An aspartate on one of the target's helices is the landmark of this site, accepting hydrogen bonds from both a side chain and the backbone of the starting nanobody (VHH). The target is a carrier domain-containing protein from a Verrucomicrobiota bacterium, and the sequence may represent just one domain. Every structure and every effect on binding described here is computed, not measured.

Target sequence: MNDPENIVAAIYRAVDWINGELPRDRQLIKTTETRLLGSQSVLDSMHLVSLIVTIEREVEDAFGVALTLADERALSMKESPFRSIQSLADYIGILIIDARNG

Starting nanobody: QVQLQESGGGLVQAGGSLRLSCAVSGSGIYVSNMGWYRQAPGKQREFVASISFLGSTNYRDSVKGRFTISRDNAKNTVYLQMNSLKPEDTAVYYCNAKVYRKGDPYPEYDYWGQGTQVTVSS

This is the structural model for those sequences.
């Protein structure tokens, strides 16, 4: 069973990377409640996609599982898994298990 | 197909405790968020507590410190430990779960249990 802290750590490494591309007033705060989508998010759509792709790479490096997270259907869902870091971590946890039990 | 089975409701004196359980059954599924809602007669259904797949919890303010939500992912079961019960906790308690199908990265539906009655007498 994957450690929740390891999933969040992979996301935070991706956040560190994207923050290097952002001015200080647009940098993401590293908390599980941080919004990634919606009016309370500081990310534009291009940086959101870049973050998601970076998270895919960090997850593959950490867990050995290639996931496809960058999907417009998931981004437009009413209860999108991308609404916050916490929701994304939970979603990644399910996808890792699904990929390994596949 | 997917079914939610609640148990543990009943009649209890004020100050007492109850433990609710809700098991999610079905083949080829992963259970994501699970939670408890309640509805008293003549009132709207209200949020009580939730727990994410990775264990993050949220509580209605009025139950915080008295109720504890937990889950067993191996059994697809969510629990609500209700301590220091008050007459205002009297309601039908409903289990809720969001379910993913194996091989499908998107949740299909919110599923609801049939409810279990909790009655707290003074």
């Amino acid at each position: 069973m994957n450690d929740p802290e390891n999933i969040v750590a992979a996301i935070y490494r991706a956040v560190d990377w994207i923050n290097g591309e952002l001015p200080r007033d647009r940098q993401l705060i590293k908390t599980t409640e941080t919004r990634l989508l919606g009016s309370q998010s500081v990310l534009d759509s291009m940086h959101l996609v870049s973050l998601i792709v970076t998270i895919e790479r960090e997850v593959e490096d950490a867990f050995g599982v290639a996931l496809t997270l960058a999907d417009e259907r998931a981004l437009s869902m009413k209860e999108s898994p991308f609404r916050s870091i916490q929701s994304l971590a939970d979603y990644i946890g399910i996808l890792i298990i699904d990929a390994r039990n596949g | 197909q997917v079914q939610l089975q609640e148990s543990g409701g009943g009649l209890v004196q004020a100050g007492g405790s109850l433990r609710l359980s809700c098991a999610v059954s079905g083949s080829g599924i992963y259970v994501s968020n699970m939670g408890w809602y309640r509805q008293a007669p003549g009132k709207q259904r209200e949020f009580v507590a939730s727990i994410s797949f990775l264990g993050s919890t949220n509580y209605r303010d009025s139950v915080k410190g008295r109720f504890t939500i937990s889950r067993d992912n191996a059994k697809n079961t969510v629990y609500l430990q209700m301590n220091s019960l008050k007459p205002e906790d009297t309601a039908v308690y409903y289990c809720n779960a969001k379910v993913y199908r194996k091989g499908d990265p998107y949740p299909e539906y919110d599923y609801w249990g049939q409810g279990t009655q909790v009655t707290v007498s003074s």

Residues are numbered sequentially along each chain, not by an antibody scheme. The aspartate is target Asp90, and the binder's CDR2 loop sits over it. CDR1 lies near target Ile94 and Asp98, while CDR3 reaches toward target Tyr91 and Arg73. Each trial makes a substitution in the template, the best design so far, and is compared with it.

## Trial 1: S56T

Binder Ser56, in CDR2, rests against target Gln86. What happens when S56T adds a methyl group beside its hydroxyl?

Prediction: Affinity is predicted to be lower, so serine stays. The variant cannot be placed on the target reliably, leaving its contacts unknown. Threonine's branch may be awkward in this loop.

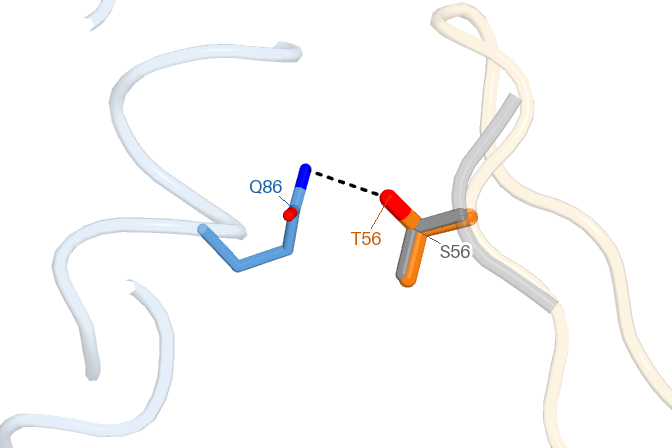
S56T beside target Gln86, with the old side chain in gray, the new one in orange and target residues in blue. Dashes in these pictures mark polar contacts in a single prediction; some don't hold up in repeat predictions, and the text doesn't count them.

## Trial 2: F53Y

The ring of binder Phe53, in CDR2, lies across target Asp90, Gly93, Ile94 and Ile97. How does F53Y, which adds a hydroxyl, fare?

Prediction: This is a much poorer predicted binder, and the template stands. No dependable bound arrangement emerges. Glycine leaves a shallow hollow on a helix, and phenylalanine may already fill the room available.

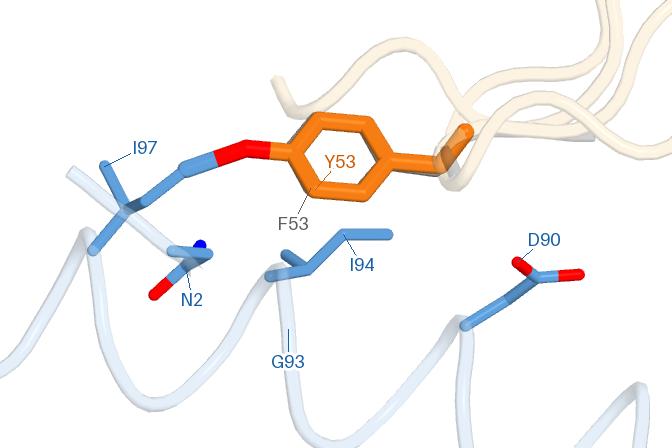
F53Y with target Asp90, Gly93, Ile94 and Ile97.

## Trial 3: Y106F

In CDR3, binder Tyr106 contacts target Arg73, Ala74 and Met77. What follows when Y106F removes its hydroxyl?

Prediction: Predicted binding is essentially unchanged, and the template keeps tyrosine. Phenylalanine holds the same partners and adds target Pro81 and Tyr91. Elsewhere, binder Tyr30 gains a hydrogen bond to target Asp98, while binder Pro107 leaves Met77. The hydroxyl appears dispensable.

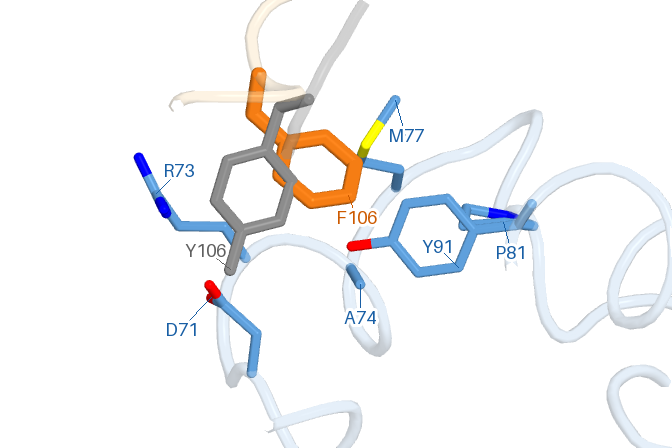
Y106F among target Arg73, Ala74, Met77, Pro81 and Tyr91.

## Trial 4: L54S

Binder Leu54, in CDR2, nestles against target Pro4, Ala89 and Asp90, and its backbone hydrogen-bonds to Asp90. What does the small, polar serine of L54S do here?

Prediction: The substitution is predicted to be very harmful and is dropped. Its placement is too uncertain to read, but serine probably cannot cover the nonpolar surfaces of Pro4 and Ala89 as leucine does.

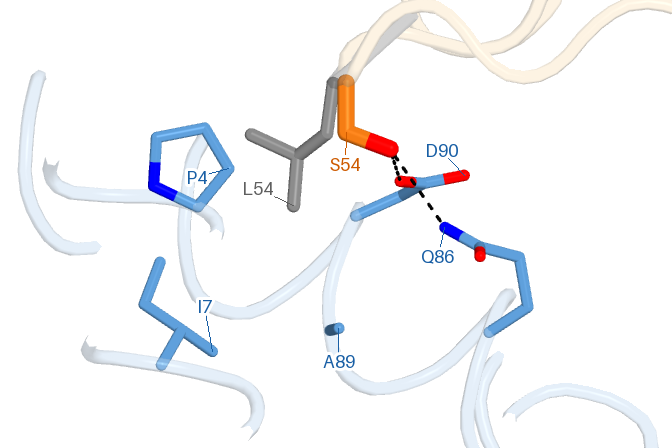
L54S with target Pro4, Ile7, Ala89 and Asp90.

## Trial 5: L54V

L54V keeps binder position 54 hydrophobic but shortens it. How does valine compare with leucine against target Pro4, Ala89 and Asp90?

Prediction: Predicted binding is reduced, so leucine remains. Again the modelled complex is unreliable. Being hydrophobic is apparently not enough, and reach or shape may also count.

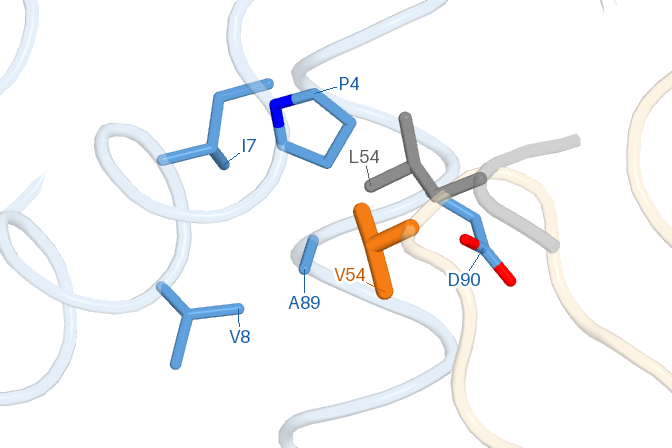
L54V with target Pro4, Ile7, Ala89 and Asp90.

## Trial 6: S32N

Binder Ser32, in CDR1, only grazes target Ile94. What comes of S32N, with its longer amide side chain?

Prediction: Predicted affinity is higher, and this design becomes the template. Asn32 makes fuller contact with Ile94, and binder Tyr30 gains a hydrogen bond to target Asp98. Binder Lys98 loses its salt bridge to target Glu79, and binder Pro107 parts from target Met77. Asparagine plausibly fills a gap that serine left at the helix surface.

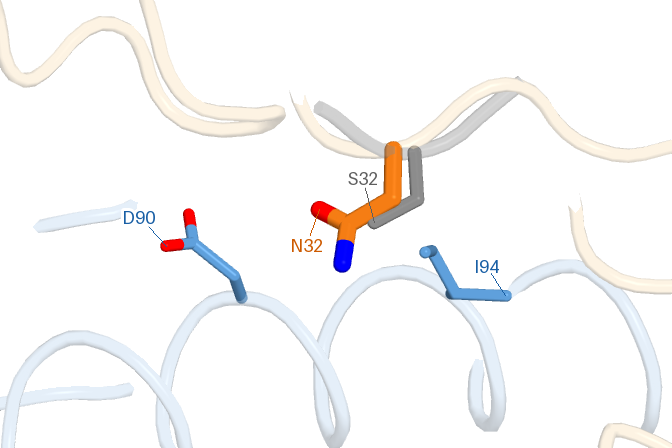
S32N near target Asp90 and Ile94.

## Trial 7: L54I

In this template, binder Leu54 touches target Ile7 as well as Pro4, Ala89 and Asp90. What is the effect of L54I, which keeps the size but moves the branch toward the backbone?

Prediction: The isoleucine variant is a poorer predicted binder and is set aside. It retains the backbone hydrogen bond to Asp90 but trades Ile7 for target Gln86. Leucine's more distant fork seems better shaped to reach the nonpolar Ile7.

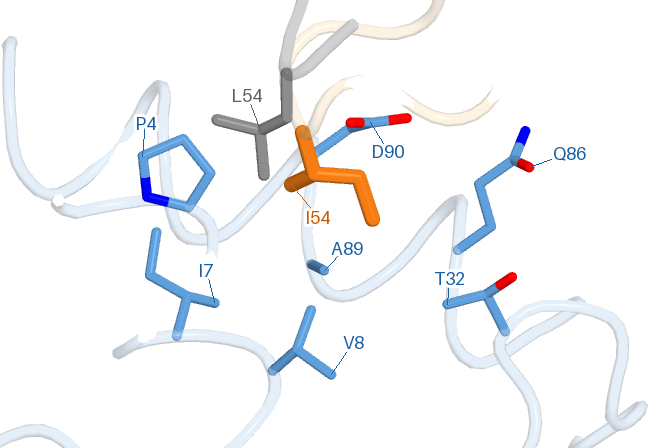
L54I among target Pro4, Ile7, Gln86, Ala89 and Asp90.

## Trial 8: P105L

Binder Pro105, in CDR3, sits against target Tyr91 and Leu95. How does the design respond when P105L replaces the rigid ring with a flexible hydrophobic chain?

Prediction: Predicted binding is improved, and Leu105 joins Asn32 in the template. Leucine contacts Leu95 but no longer rests on Tyr91, so the contacts alone do not explain the gain. A closer fit to Leu95 or a less constrained loop could contribute.

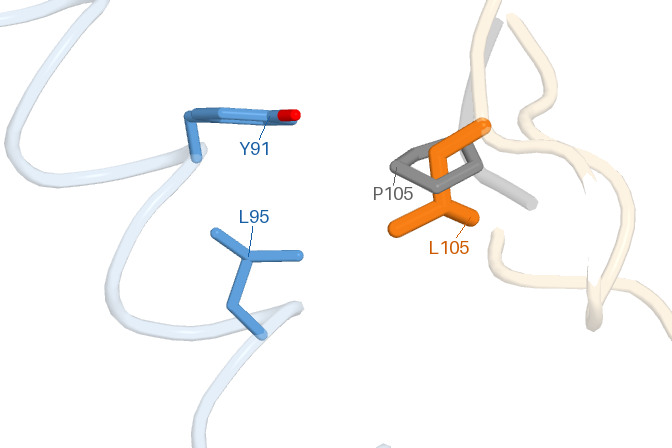
P105L beside target Tyr91 and Leu95.

## Trial 9: L54V

Binder Leu54 still meets target Pro4, Ile7, Ala89 and Asp90. What does L54V do in a template carrying Asn32 and Leu105?

Prediction: Predicted affinity is far lower, and leucine is retained. Valine preserves the backbone hydrogen bond and the other contacts but falls short of Ile7. Isoleucine missed that same residue, which suggests that reaching it matters.

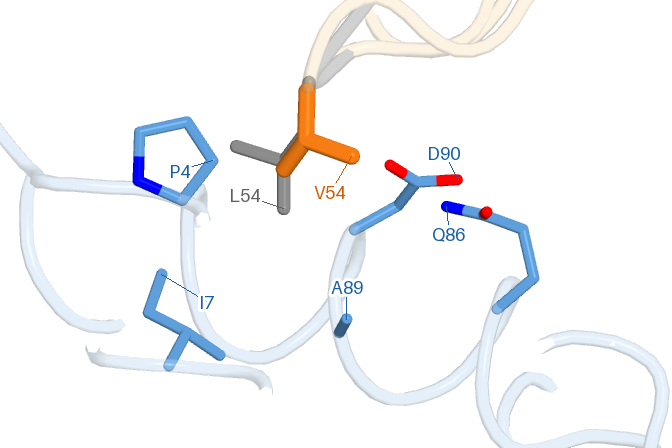
L54V with target Pro4, Ile7, Ala89 and Asp90.

## Trial 10: L105Q

Binder Leu105 leans on target Leu95. What changes when L105Q puts a polar amide in its place?

Prediction: Glutamine is predicted to be harmful and is not adopted. It lies against target Tyr91 and gives up Leu95. The likely cost is the loss of a hydrophobic pairing between the leucines.

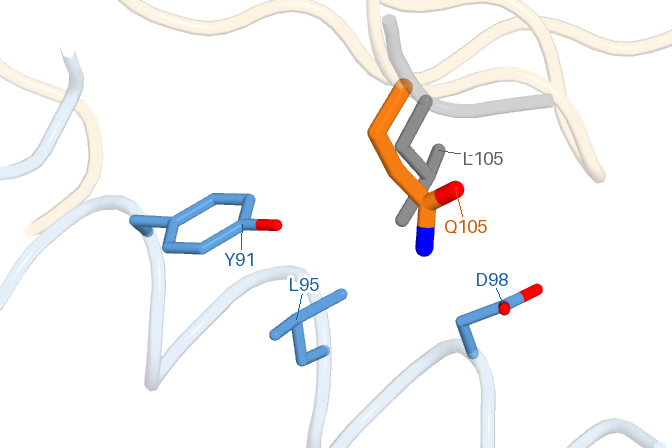
L105Q with target Tyr91, Leu95 and Asp98.

## Trial 11: Y30W

Binder Tyr30, in CDR1, contacts target Ile94 and Asp98 and hydrogen-bonds to the latter. How does the larger ring system of Y30W compare?

Prediction: Predicted binding is reduced, leaving the template as it was. Trp30 keeps those interactions and adds target Leu95. Binder Lys102 also gains a salt bridge to Asp98, and binder Tyr106 reaches target Pro81. These gains leave the result unexplained, and show that more contacts need not mean a better design.

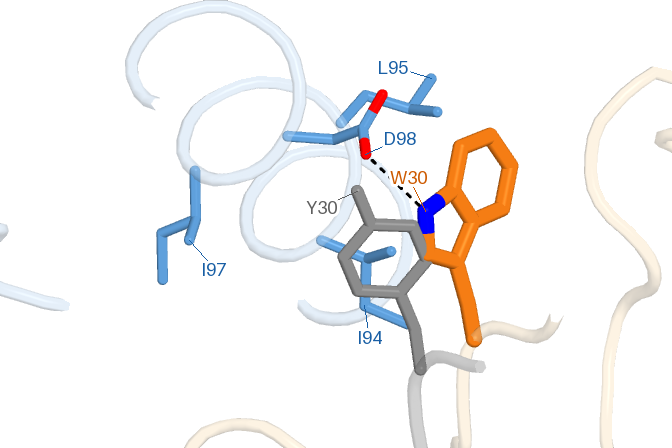
Y30W with target Ile94, Leu95, Ile97 and Asp98.

## Trial 12: F53W

Binder Phe53 covers target Asp90, Gly93, Ile94 and Ile97, and here its backbone hydrogen-bonds to Asp90. What happens with tryptophan, in F53W?

Prediction: The result is a far poorer predicted binder, so phenylalanine stays. Trp53 covers the same residues, but the backbone hydrogen bond disappears. Its bulk may nudge CDR2 out of position. Together with the tyrosine result, this suggests little room for a larger aromatic.

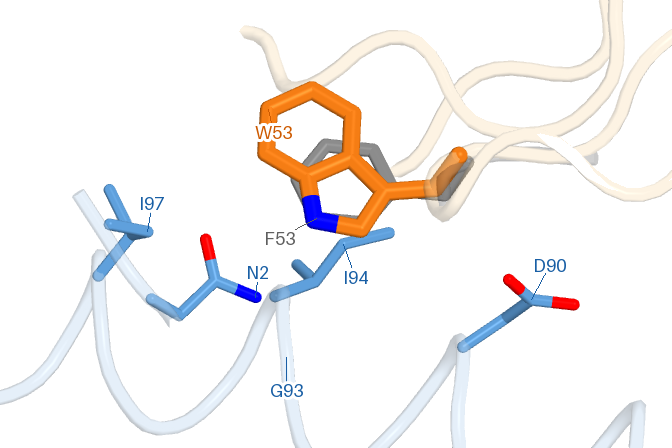
F53W over target Asp90, Gly93, Ile94 and Ile97.

## Trial 13: Y106I

Binder Tyr106 now touches target Asp71, Arg73, Ala74 and Met77 and hydrogen-bonds to target Tyr91. What results when Y106I exchanges the ring for a branched aliphatic chain?

Prediction: The substitution is predicted to be helpful, and Ile106 enters the template. Isoleucine keeps Asp71, Arg73 and Ala74 but loses Met77 and the hydrogen bond. The backbone of binder Leu105 bonds to Tyr91 instead. A compact side chain may let the loop settle more favorably than either aromatic does.

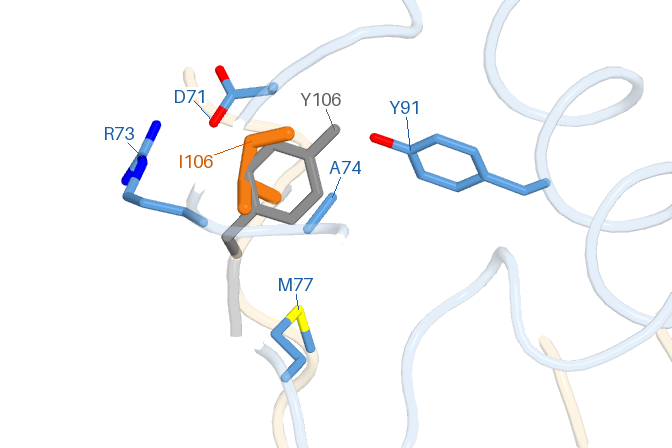
Y106I among target Asp71, Arg73, Ala74, Met77 and Tyr91.

## Trial 14: Y30N

Binder Tyr30 now spans target Ile94, Ile97 and Asp98, with hydrogen bonds to Asp98 and target Asn101. How does Y30N, shorter but still able to hydrogen-bond, perform?

Prediction: Predicted binding is greatly reduced, and tyrosine is kept. Asn30 reaches only Ile94. CDR3 contacts also rearrange, with binder Leu105 losing its backbone bond to target Tyr91. Asparagine probably lacks both the surface to cover the isoleucines and the length to reach the polar partners.

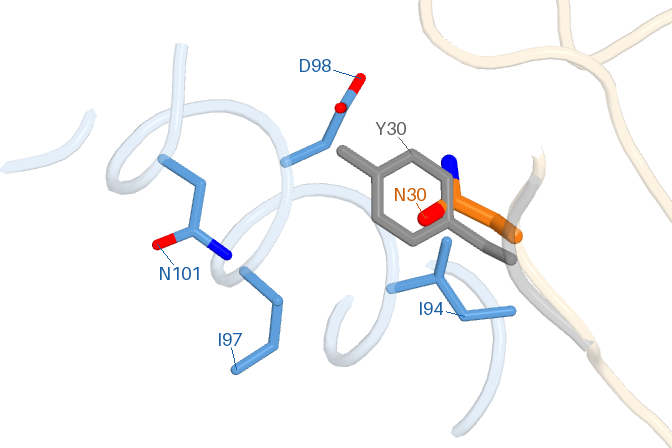
Y30N with target Ile94, Ile97, Asp98 and Asn101.

## Trial 15: I106G

Binder Ile106 fits against target Asp71, Arg73 and Ala74. What happens when I106G removes the side chain?

Prediction: Predicted affinity is much lower, so isoleucine remains. The binder shifts, and Gly106 merely brushes target Met77 and Glu79 through Pro81. New contacts form elsewhere, but binder Asp104 loses its salt bridge to Arg73, binder Tyr30 leaves target Ile97, and binder Ser56 leaves target Gln86. Isoleucine probably anchors a loop that glycine makes too flexible.

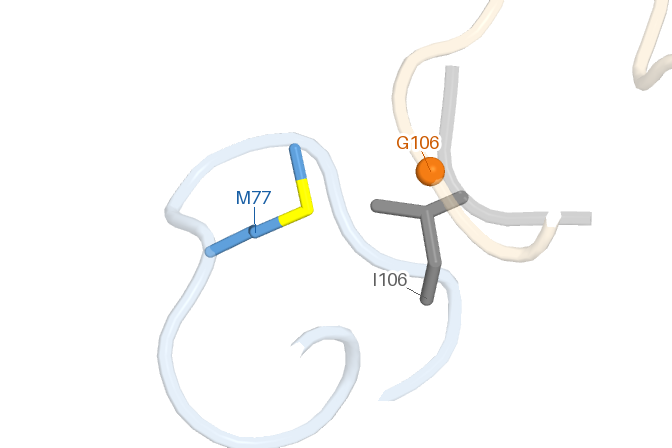
I106G near target Met77, with the old binder overlaid on the new pose.

## Trial 16: Y30W

With Ile106 in the template, binder Tyr30 contacts target Ile94, Ile97 and Asp98 and hydrogen-bonds to Asp98 and Asn101. What does Y30W do in this setting?

Prediction: Tryptophan gives a poorer predicted binder and is not carried forward. It loses the Asn101 bond while keeping the rest. Binder Leu105 loses its backbone bond to target Tyr91, and binder Ile106 trades target Asp71 for Met77. These losses may contribute, although tryptophan also fell short earlier without them.

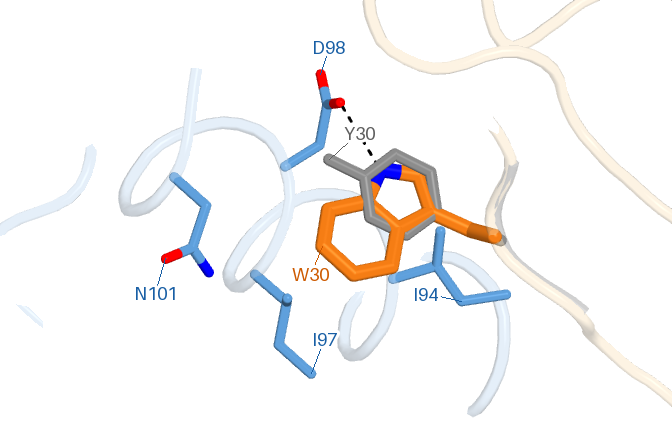
Y30W with target Ile94, Ile97, Asp98 and Asn101.

## Trial 17: L105Y

Binder Leu105 contacts target Leu95 and Asp98, with its backbone bonded to target Tyr91. How does L105Y, bringing a ring and a hydroxyl, fare?

Prediction: Affinity is predicted to be lower, and leucine stays. Tyr105 keeps Leu95 and Asp98, adds target Ile94 and hydrogen-bonds to Asp98, but the backbone bond to Tyr91 is gone. Accommodating the ring may displace the loop by more than the new interactions repay.

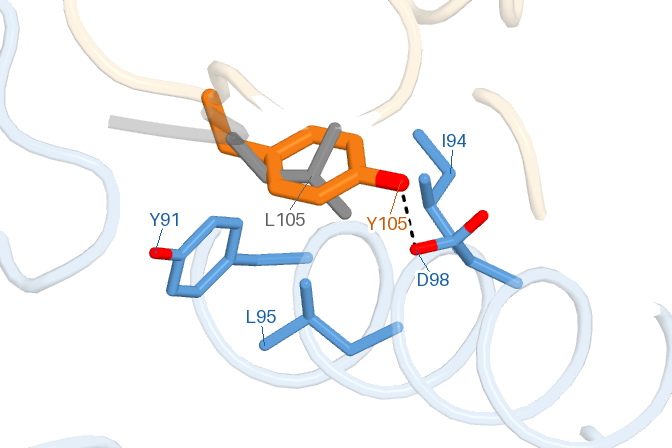
L105Y among target Tyr91, Ile94, Leu95 and Asp98.

## Trial 18: P107Y

Binder Pro107, in CDR3, makes only glancing contact with target Arg73. What is the effect of the larger side chain in P107Y?

Prediction: The substitution is predicted to be harmless but brings no clear gain, so proline remains. Tyr107 just skims target Met77, and binder Asp104 loses its salt bridge to Arg73. Position 107 seems peripheral, and that salt bridge may not be essential.

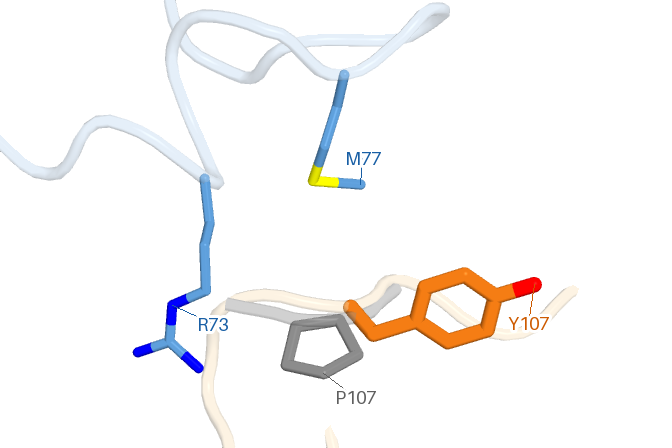
P107Y near target Arg73 and Met77.

## The resulting design

The best design overall carries S32N, P105L and Y106I. It is a far better predicted binder than the starting nanobody, and its interface is modelled with confidence.

Final sequence: QVQLQESGGGLVQAGGSLRLSCAVSGSGIYVNNMGWYRQAPGKQREFVASISFLGSTNYRDSVKGRFTISRDNAKNTVYLQMNSLKPEDTAVYYCNAKVYRKGDLIPEYDYWGQGTQVTVSS

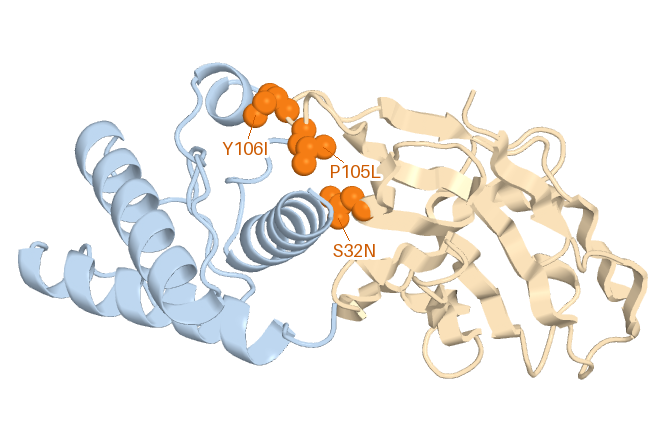
The whole final complex, with the target in pale blue, the binder in pale orange and the side chains that differ from the start as orange spheres.

## What this target wants

The predictions favor a binder that closely follows the target helix from Asp90 to Asn101. In CDR2, binder Ser52 and the backbones of Phe53 and Leu54 hydrogen-bond to target Asp90. Position 53 favors phenylalanine over larger aromatics above target Gly93, and position 54 favors leucine, apparently for its reach toward target Pro4 and Ile7. Serine is preferred to threonine at 56.

In CDR1, the predictions favor tyrosine at 30, covering target Ile94 and Ile97 while bonding to Asp98 and Asn101, and asparagine at 32 against Ile94. In CDR3, they favor medium-sized aliphatic side chains: leucine at 105 against target Leu95, and isoleucine at 106 against target Asp71, Arg73 and Ala74. Binder Tyr100 also rests on target Tyr91 and Ile94, and binder Glu108 lies near the like-charged target Glu79, but neither was varied.

The predictions argue against larger rings at binder positions 30, 53 and 105, serine or beta-branched residues at 54, amides at 30 and 105, and glycine at 106. Extra contacts appear to count for less than a fit that preserves the backbone hydrogen bonds to target Asp90 and Tyr91.